The binder covers a long, mostly helical surface on a replication protein from Devosia, shown here as what may be a single domain. Exposed aromatic rings lie along it, bordered by loops and charged side chains. Every structure and binding change below comes from a computational model, not from measurement.

Target sequence: MTRLEYFRPALINAAATKDAWLRWTIERQWDRYITLSFNEPAKLNRLGDVTESEIASRRDKLKEWDGRMNRCLLGRNWAKLHDYRMFNMYTMEKPRTNPHFHGLVHFFNVDEAERERQAKIFDDRAEDIWKYLVASGDVDVKPVFNELGVANYVGKSITDSLNFENWVPPDEFWRP

Starting binder, 69 residues with two helices: MKTLEELKKEIISLVEKVADTRPNSNKEYRDAGNSLKAKREVDREFIKGMRKLYKELKEAIKAYEEAKK

Predicted complex (target, then binder):
């Protein structure tokens, strides 16, 4: 057998991309795991695929939730505080049958008192803001205590969502 | 018009760049010390670089698969 028979560029791309993102995510600090559920099956086209309109609507709901949450954390001028907003990223799971986002969130603050204040507001407001946007929705929030928990969480979530269609990296929340 | 060997070498080079992006970014992140602004910028550049490399790698693989057939 030759090396040419074993050159599988699509598998090499998937593996290299997964590894780079997984290791980067594990080596950052995260404060919360969050799950934002829609609790409604997707609207499907004739071929059984999730429609582009449905995909866009879900991402818009998440971005609106992010903005409202940042306003709670930072006040009415939150949009101008580019470096102090939540640092977060999400993957979409079960997009056809039970769509939900899994996320990691970091309150990128310089002192523990401010981090604790923001964490309390986040924990208190995450679900009611989501339910305002998605009436059927639910939120689950869990603290991140150590890197082992992050590794398990990320290994499942990122491994299953390799393309940017199901992934919302932090730059998608940034406003000009 | 690139040969199969040239396309294969290009794919391998791009994969090596992907593999190097994380350790370089993590070094810059550590070097930023206690500057929140600098750390956020390191992560923004990492995400931007990864998106660019992913697109380039997809295109190189597409070209390789086309050239095989």
């Amino acid at each position: 057998m030759t090396r040419l028979e074993y050159f599988r560029p699509a598998l090499i791309n998937a593996a290299a991309t997964k590894d780079a993102w997984l290791r980067w995510t594990i080596e950052r600090q995260w404060d919360r795991y969050i799950t934002l559920s829609f609790n409604e099956p997707a609207k499907l086209n004739r071929l059984g695929d999730v429609t582009e309109s449905e995909i866009a609507s879900r991402r818009d709901k998440l971005k609106e939730w992010d903005g409202r949450m940042n306003r709670c954390l930072l006040g009415r001028n939150w949009a101008k505080l580019h470096d102090y907003r939540m640092f977060n990223m999400y993957t979409m799971e079960k997009p056809r049958t039970n769509p939900h986002f899994h996320g990691l969130v970091h309150f990128f603050n310089v002192d523990e008192a401010e981090r604790e204040r923001q964490a309390k507001i986040f924990d208190d407001r995450a679900e009611d803001i989501w339910k305002y946007l998605v009436a059927s929705g639910d939120v689950d929030v869990k603290p991140v205590f150590n890197e082992l928990g992050v590794a398990n969480y990320v290994g499942k979530s990122i491994t299953d969502s390799l393309n940017f269609e199901n992934w919302v990296p932090p730059d998608e929340f940034w406003r000009p | 018009m690139k040969t199969l060997e040239e396309l294969k070498k290009e794919i391998i080079s791009l994969v090596e760049k992907v593999a190097d992006t994380r350790p370089n970014s993590n070094k810059e992140y550590r070097d930023a010390g206690n500057s929140l602004k600098a750390k956020r910028e390191v992560d923004r550049e990492f995400i931007k670089g990864m998106r660019k490399l992913y697109k380039e790698l997809k295109e190189a693989i597409k070209a390789y698969e086309e050239a095989k057939k």

Each step alters the binder and is compared with the parent sequence, the best design up to that point.

## Step 1: N26H and F46L

The binder's Asn26, in helix 1, hydrogen-bonds to target Glu27 and Arg28, while its Phe46, in helix 2, rests on target Trp21 and Trp24. Binding with N26H and F46L is predicted to worsen sharply. The variant has no reliable pose, and the blame cannot be divided between the two.

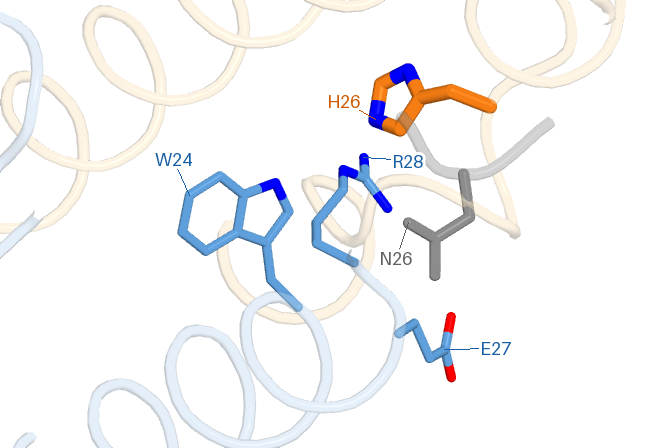
N26H overlaid on the parent's pose near target Trp24, Glu27 and Arg28, with the old side chain gray, the new one orange and target residues blue. Throughout, dashed lines are the polar contacts of just the one model drawn; only those that persist from model to model count as bonds in the text.

## Step 2: K8S

Lys8, in the binder's first helix, lies against target Phe7. Scoring places K8S about level with the parent sequence in predicted binding. Serine still touches Phe7, so the long charged chain seems dispensable, but the parent stays.

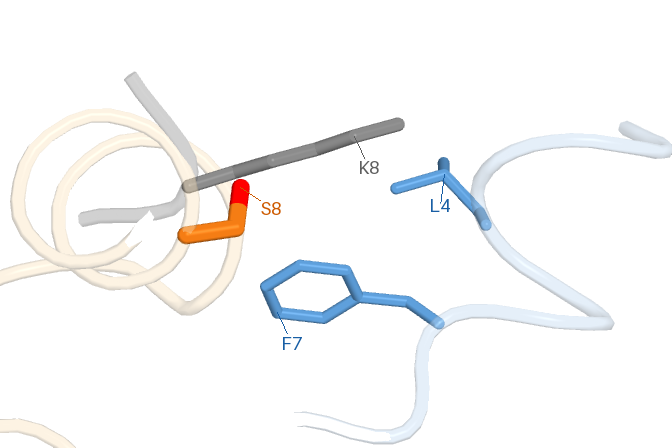
K8S with target Leu4 and Phe7.

## Step 3: F46I

Here binder Phe46, the partner of target Trp21 and Trp24, changes alone. According to the prediction, the F46I variant binds far worse than the parent sequence. Its placement is uncertain. Isoleucine is hydrophobic too, but probably cannot match a flat ring's fit against two tryptophans.

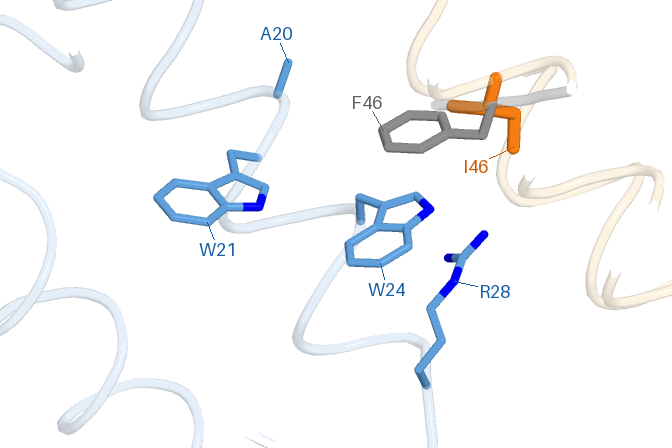
F46I with target Ala20, Trp21, Trp24 and Arg28.

## Step 4: Y64R

Late in helix 2, the binder's Tyr64 covers target Phe7 and Pro9. For the Y64R variant, the modelled interface binds worse. No dependable pose emerges, though a flexible, charged arginine is plausibly a poor cover for this nonpolar patch.

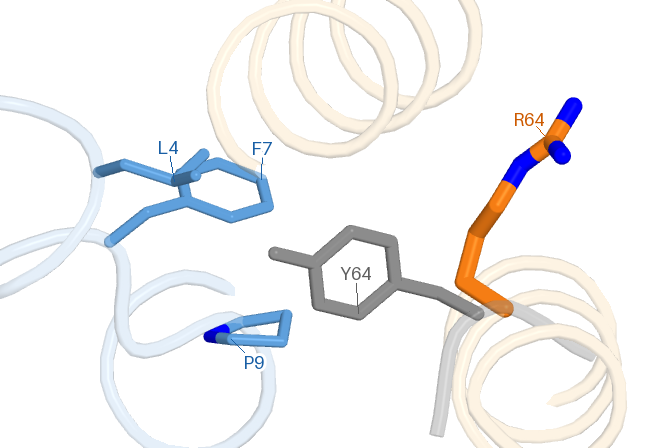
Y64R overlaid on the parent's pose near target Leu4, Phe7 and Pro9.

## Step 5: K39W

Binder Lys39, in helix 2, has no consistent partner on the target. As far as predicted binding goes, K39W is highly detrimental. The model cannot settle on a pose. Tryptophan may crowd the interface's edge, but no contacts confirm that.

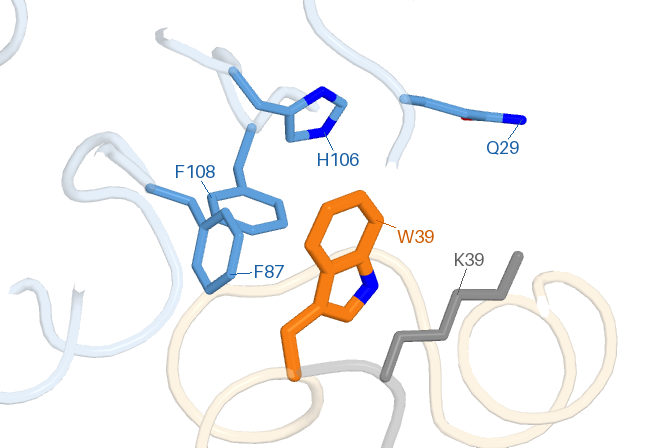
K39W with target Gln29, Phe87, His106 and Phe108.

## Step 6: F46V

Valine now replaces the binder's Phe46 against target Trp21 and Trp24. Checked in silico, F46V looks like a major downgrade, again without a trustworthy pose. Like isoleucine, valine is smaller and branches near the backbone, which likely leaves the tryptophans poorly covered.

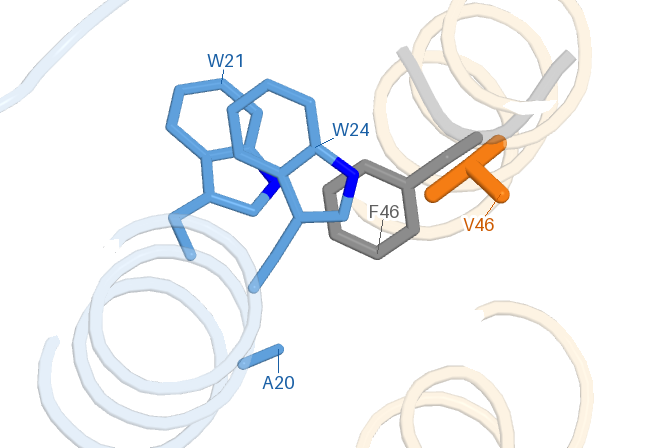
F46V with target Ala20, Trp21 and Trp24.

## Step 7: Y29P

Tyr29, in the binder's first helix, leans on target Arg28. Binding with Y29P is expected to fall steeply. The complex is not reliably placed. Proline removes the aromatic ring and a backbone hydrogen-bond donor, so both packing and the helix may suffer.

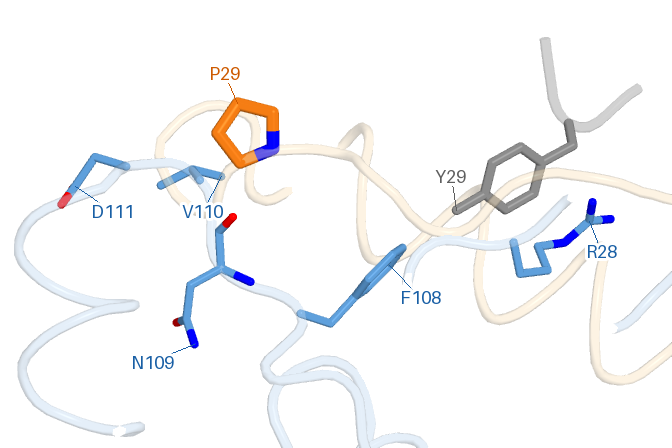
Y29P overlaid on the parent's pose near target Arg28, Phe108, Asn109 and Val110.

## Step 8: R40F and F46Y

In helix 2, binder Arg40 hydrogen-bonds to the backbone of target Asp83 and Arg85 and lies against Phe87 and Phe108. Binder Phe46 meets target Trp21 and Trp24. Scoring puts predicted binding for R40F with F46Y far below the parent sequence, with no convincing pose. Phenylalanine cannot make arginine's hydrogen bonds, and tyrosine brings a hydroxyl into a nonpolar site; either could be responsible.

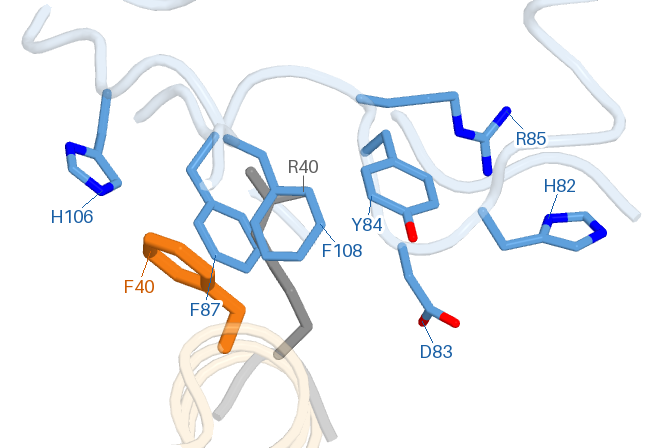
R40F with target Asp83, Arg85, Phe87 and Phe108.

## Step 9: K37Y

The binder's Lys37, in helix 2, touches target Asp83. According to the prediction, K37Y binds worse than the parent sequence. Tyrosine keeps the contact, so the cost may lie in losing a positive charge beside an acid.

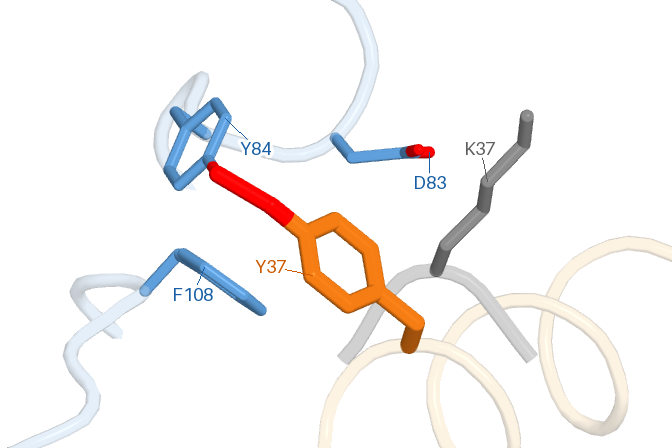
K37Y with target Asp83, Tyr84 and Phe108.

## Step 10: I12L

The binder's Ile12, in helix 1, only grazes target Phe7. For the I12L variant, the interface is predicted to bind better. Leucine settles against the ring, probably because branching farther from the backbone lets it reach more easily. I12L joins the parent sequence.

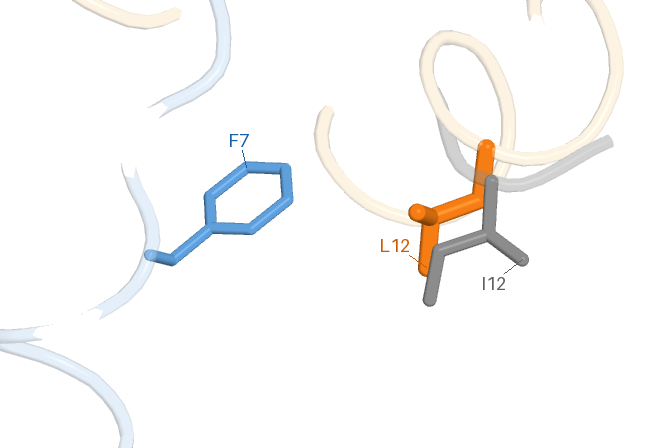
I12L with target Phe7.

## Step 11: F46L and E65D

Binder Phe46 spans target Trp21 and Trp24, while binder Glu65, late in helix 2, just brushes target Pro9. For computed binding, F46L with E65D is strongly detrimental. Leucine retains only Trp24, and aspartate makes no lasting contact. Binder Arg22 also loses its salt bridge to target Glu27, and binder Met50 leaves target Ala20. Earlier results make position 46 the likelier cause, though F46L is not isolated.

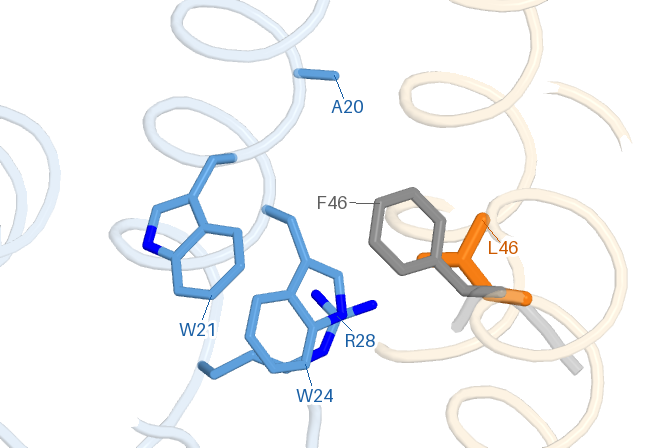
F46L with target Ala20, Trp21, Trp24 and Arg28.

## Step 12: I61Y

Ile61, in the binder's second helix, sits on target Pro9 and Asn13. Checked in silico, I61Y looks like a large downgrade. Tyrosine keeps Pro9 but trades Asn13 for Ala10, suggesting that it is too bulky to sit where isoleucine does.

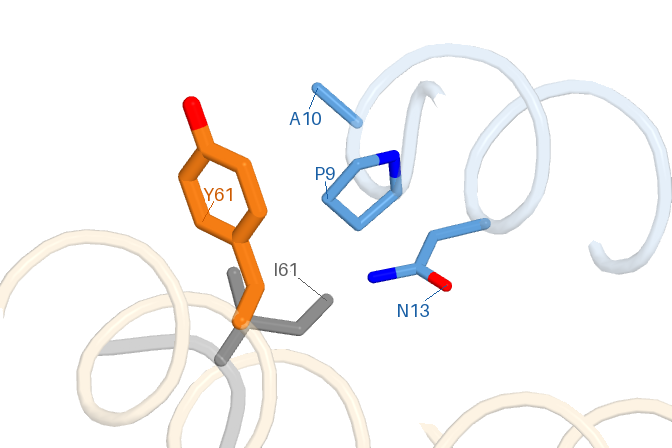
I61Y with target Pro9, Ala10 and Asn13.

## Step 13: R40M and R44S

Binder Arg40 grips the target backbone at Asp83 and Arg85. One turn along, binder Arg44 forms a salt bridge with target Asp83 and touches Trp174. Binding with R40M and R44S is predicted to worsen greatly. Methionine contacts target Phe87, Pro170 and Trp174, and serine hydrogen-bonds to Asp171. Binder Lys37 loses Asp83 too, so the new contacts apparently cannot make up for releasing that region.

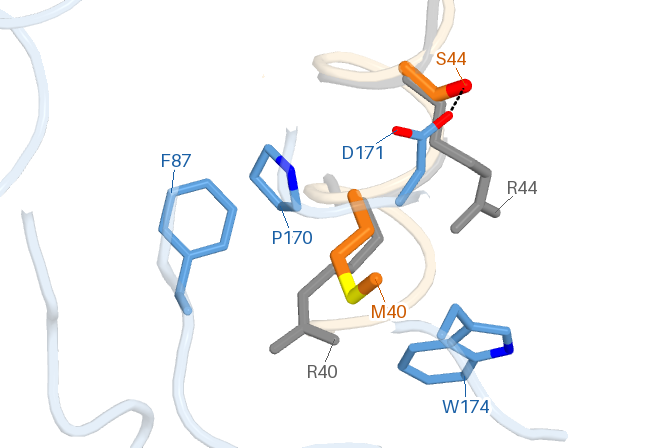
R40M and R44S with target Phe87, Pro170, Asp171 and Trp174, the old binder overlaid on the new pose.

## Step 14: Y54Q

The binder's Tyr54, in helix 2, touches target Leu162 and Phe164 and hydrogen-bonds to the Leu162 backbone. Scoring places Y54Q above the parent sequence in predicted binding. Glutamine instead hydrogen-bonds to target Asn13 and Thr17, polar partners that likely suit its amide. Binder Arg44 also gains a hydrogen bond to the backbone of target His82. Y54Q is carried forward.

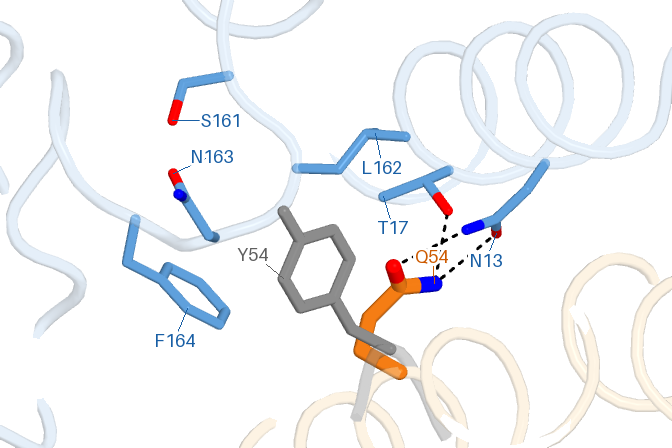
Y54Q with target Asn13, Thr17, Leu162 and Phe164.

## Step 15: N26H and L36P

Binder Asn26 hydrogen-bonds to target Glu27 and Arg28, and binder Leu36, early in helix 2, meets target Phe108. According to the prediction, the variant with N26H and L36P binds better than the parent sequence. Histidine rests on Glu27 without those hydrogen bonds, and proline keeps Phe108. Proline is often tolerated near a helix's start, but the contacts do not explain the gain. Both are kept, and neither can be credited alone.

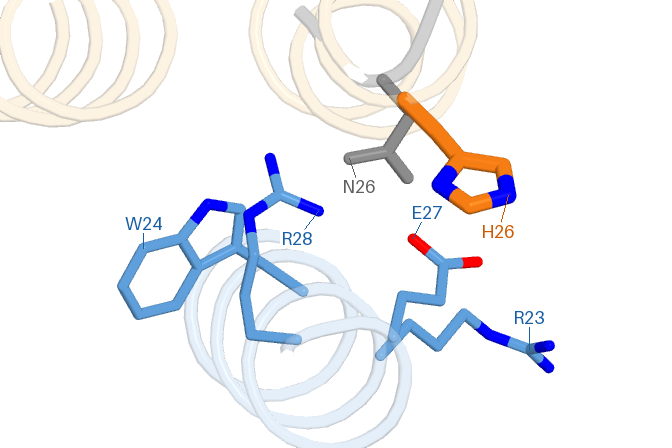
N26H with target Arg23, Trp24, Glu27 and Arg28.

## Step 16: D43N

In helix 2, binder Asp43 hydrogen-bonds to target Trp24, touches Phe87 and forms a salt bridge with Arg28. For the D43N variant, the modelled interface binds about the same. Asparagine stays against Trp24 and Phe87 and hydrogen-bonds to Arg28. New hydrogen bonds from binder Tyr29 and Lys39 to target Gln29 may offset the lost charge pair. The parent keeps aspartate.

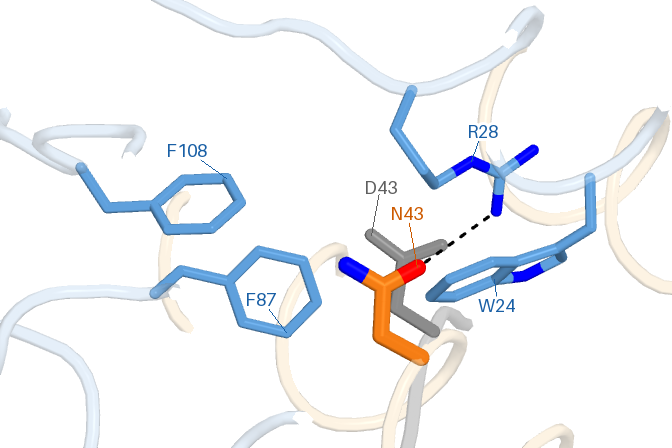
D43N with target Trp24, Arg28, Phe87 and Phe108.

## Step 17: K68A

Lys68, at the end of the binder's second helix, makes no regular contact with the target. As far as predicted binding goes, K68A is very detrimental. Alanine makes none either. Distant binder Ile47 loses target Phe87, but the contacts offer no clear explanation.

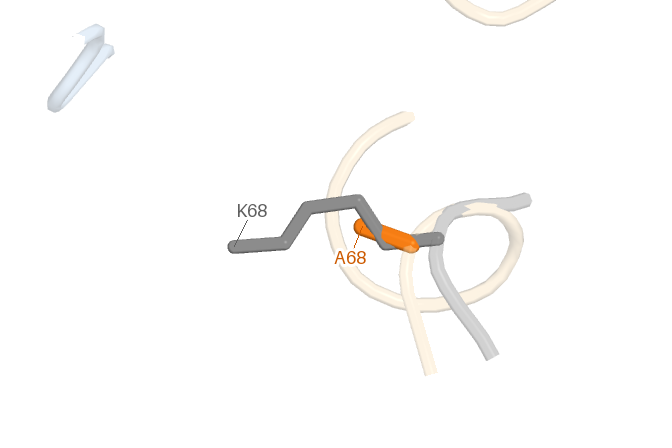
K68A, with the old binder overlaid on the new pose and no target residue close enough to draw.

## What the predictions favor

The best design carries I12L, N26H, L36P and Y54Q. It has a confidently modelled interface and is predicted to bind far better than the start.

Final binder: MKTLEELKKEILSLVEKVADTRPNSHKEYRDAGNSPKAKREVDREFIKGMRKLQKELKEAIKAYEEAKK

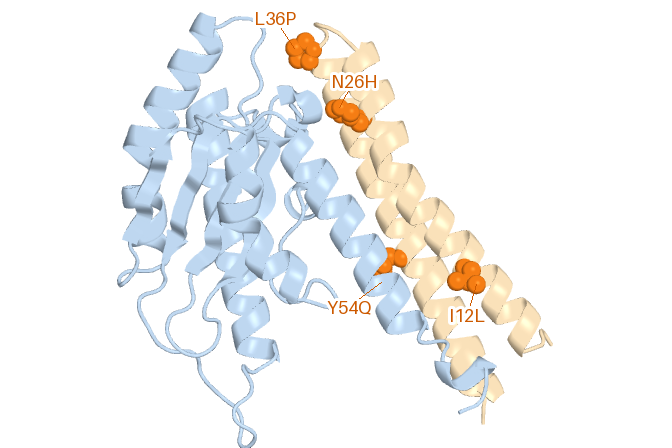
The final complex, with the target pale blue, the binder pale orange and the changed side chains as orange spheres.

At the center, the predictions favor phenylalanine at binder position 46 against target Trp21 and Trp24, flanked by the untested Ile47 and Met50. Around target Asp83 they favor positive side chains: binder Lys37 and, on evidence from paired substitutions only, Arg40 and Arg44. Target Arg28 suits an aromatic at binder position 29 and either aspartate or asparagine at 43.

Against target Phe7 and Pro9, the model prefers well-fitted packing from binder Leu12, Ile61 and Tyr64, while target Asn13 and Thr17 suit a polar Gln54. Binder His26 and Pro36 are supported only as a pair.

The predictions argue against smaller aliphatic residues at binder position 46, bulky rings at 39 or 61, proline at 29 and arginine at 64. They also favor keeping binder Lys68, a reminder that a residue can matter without touching the target.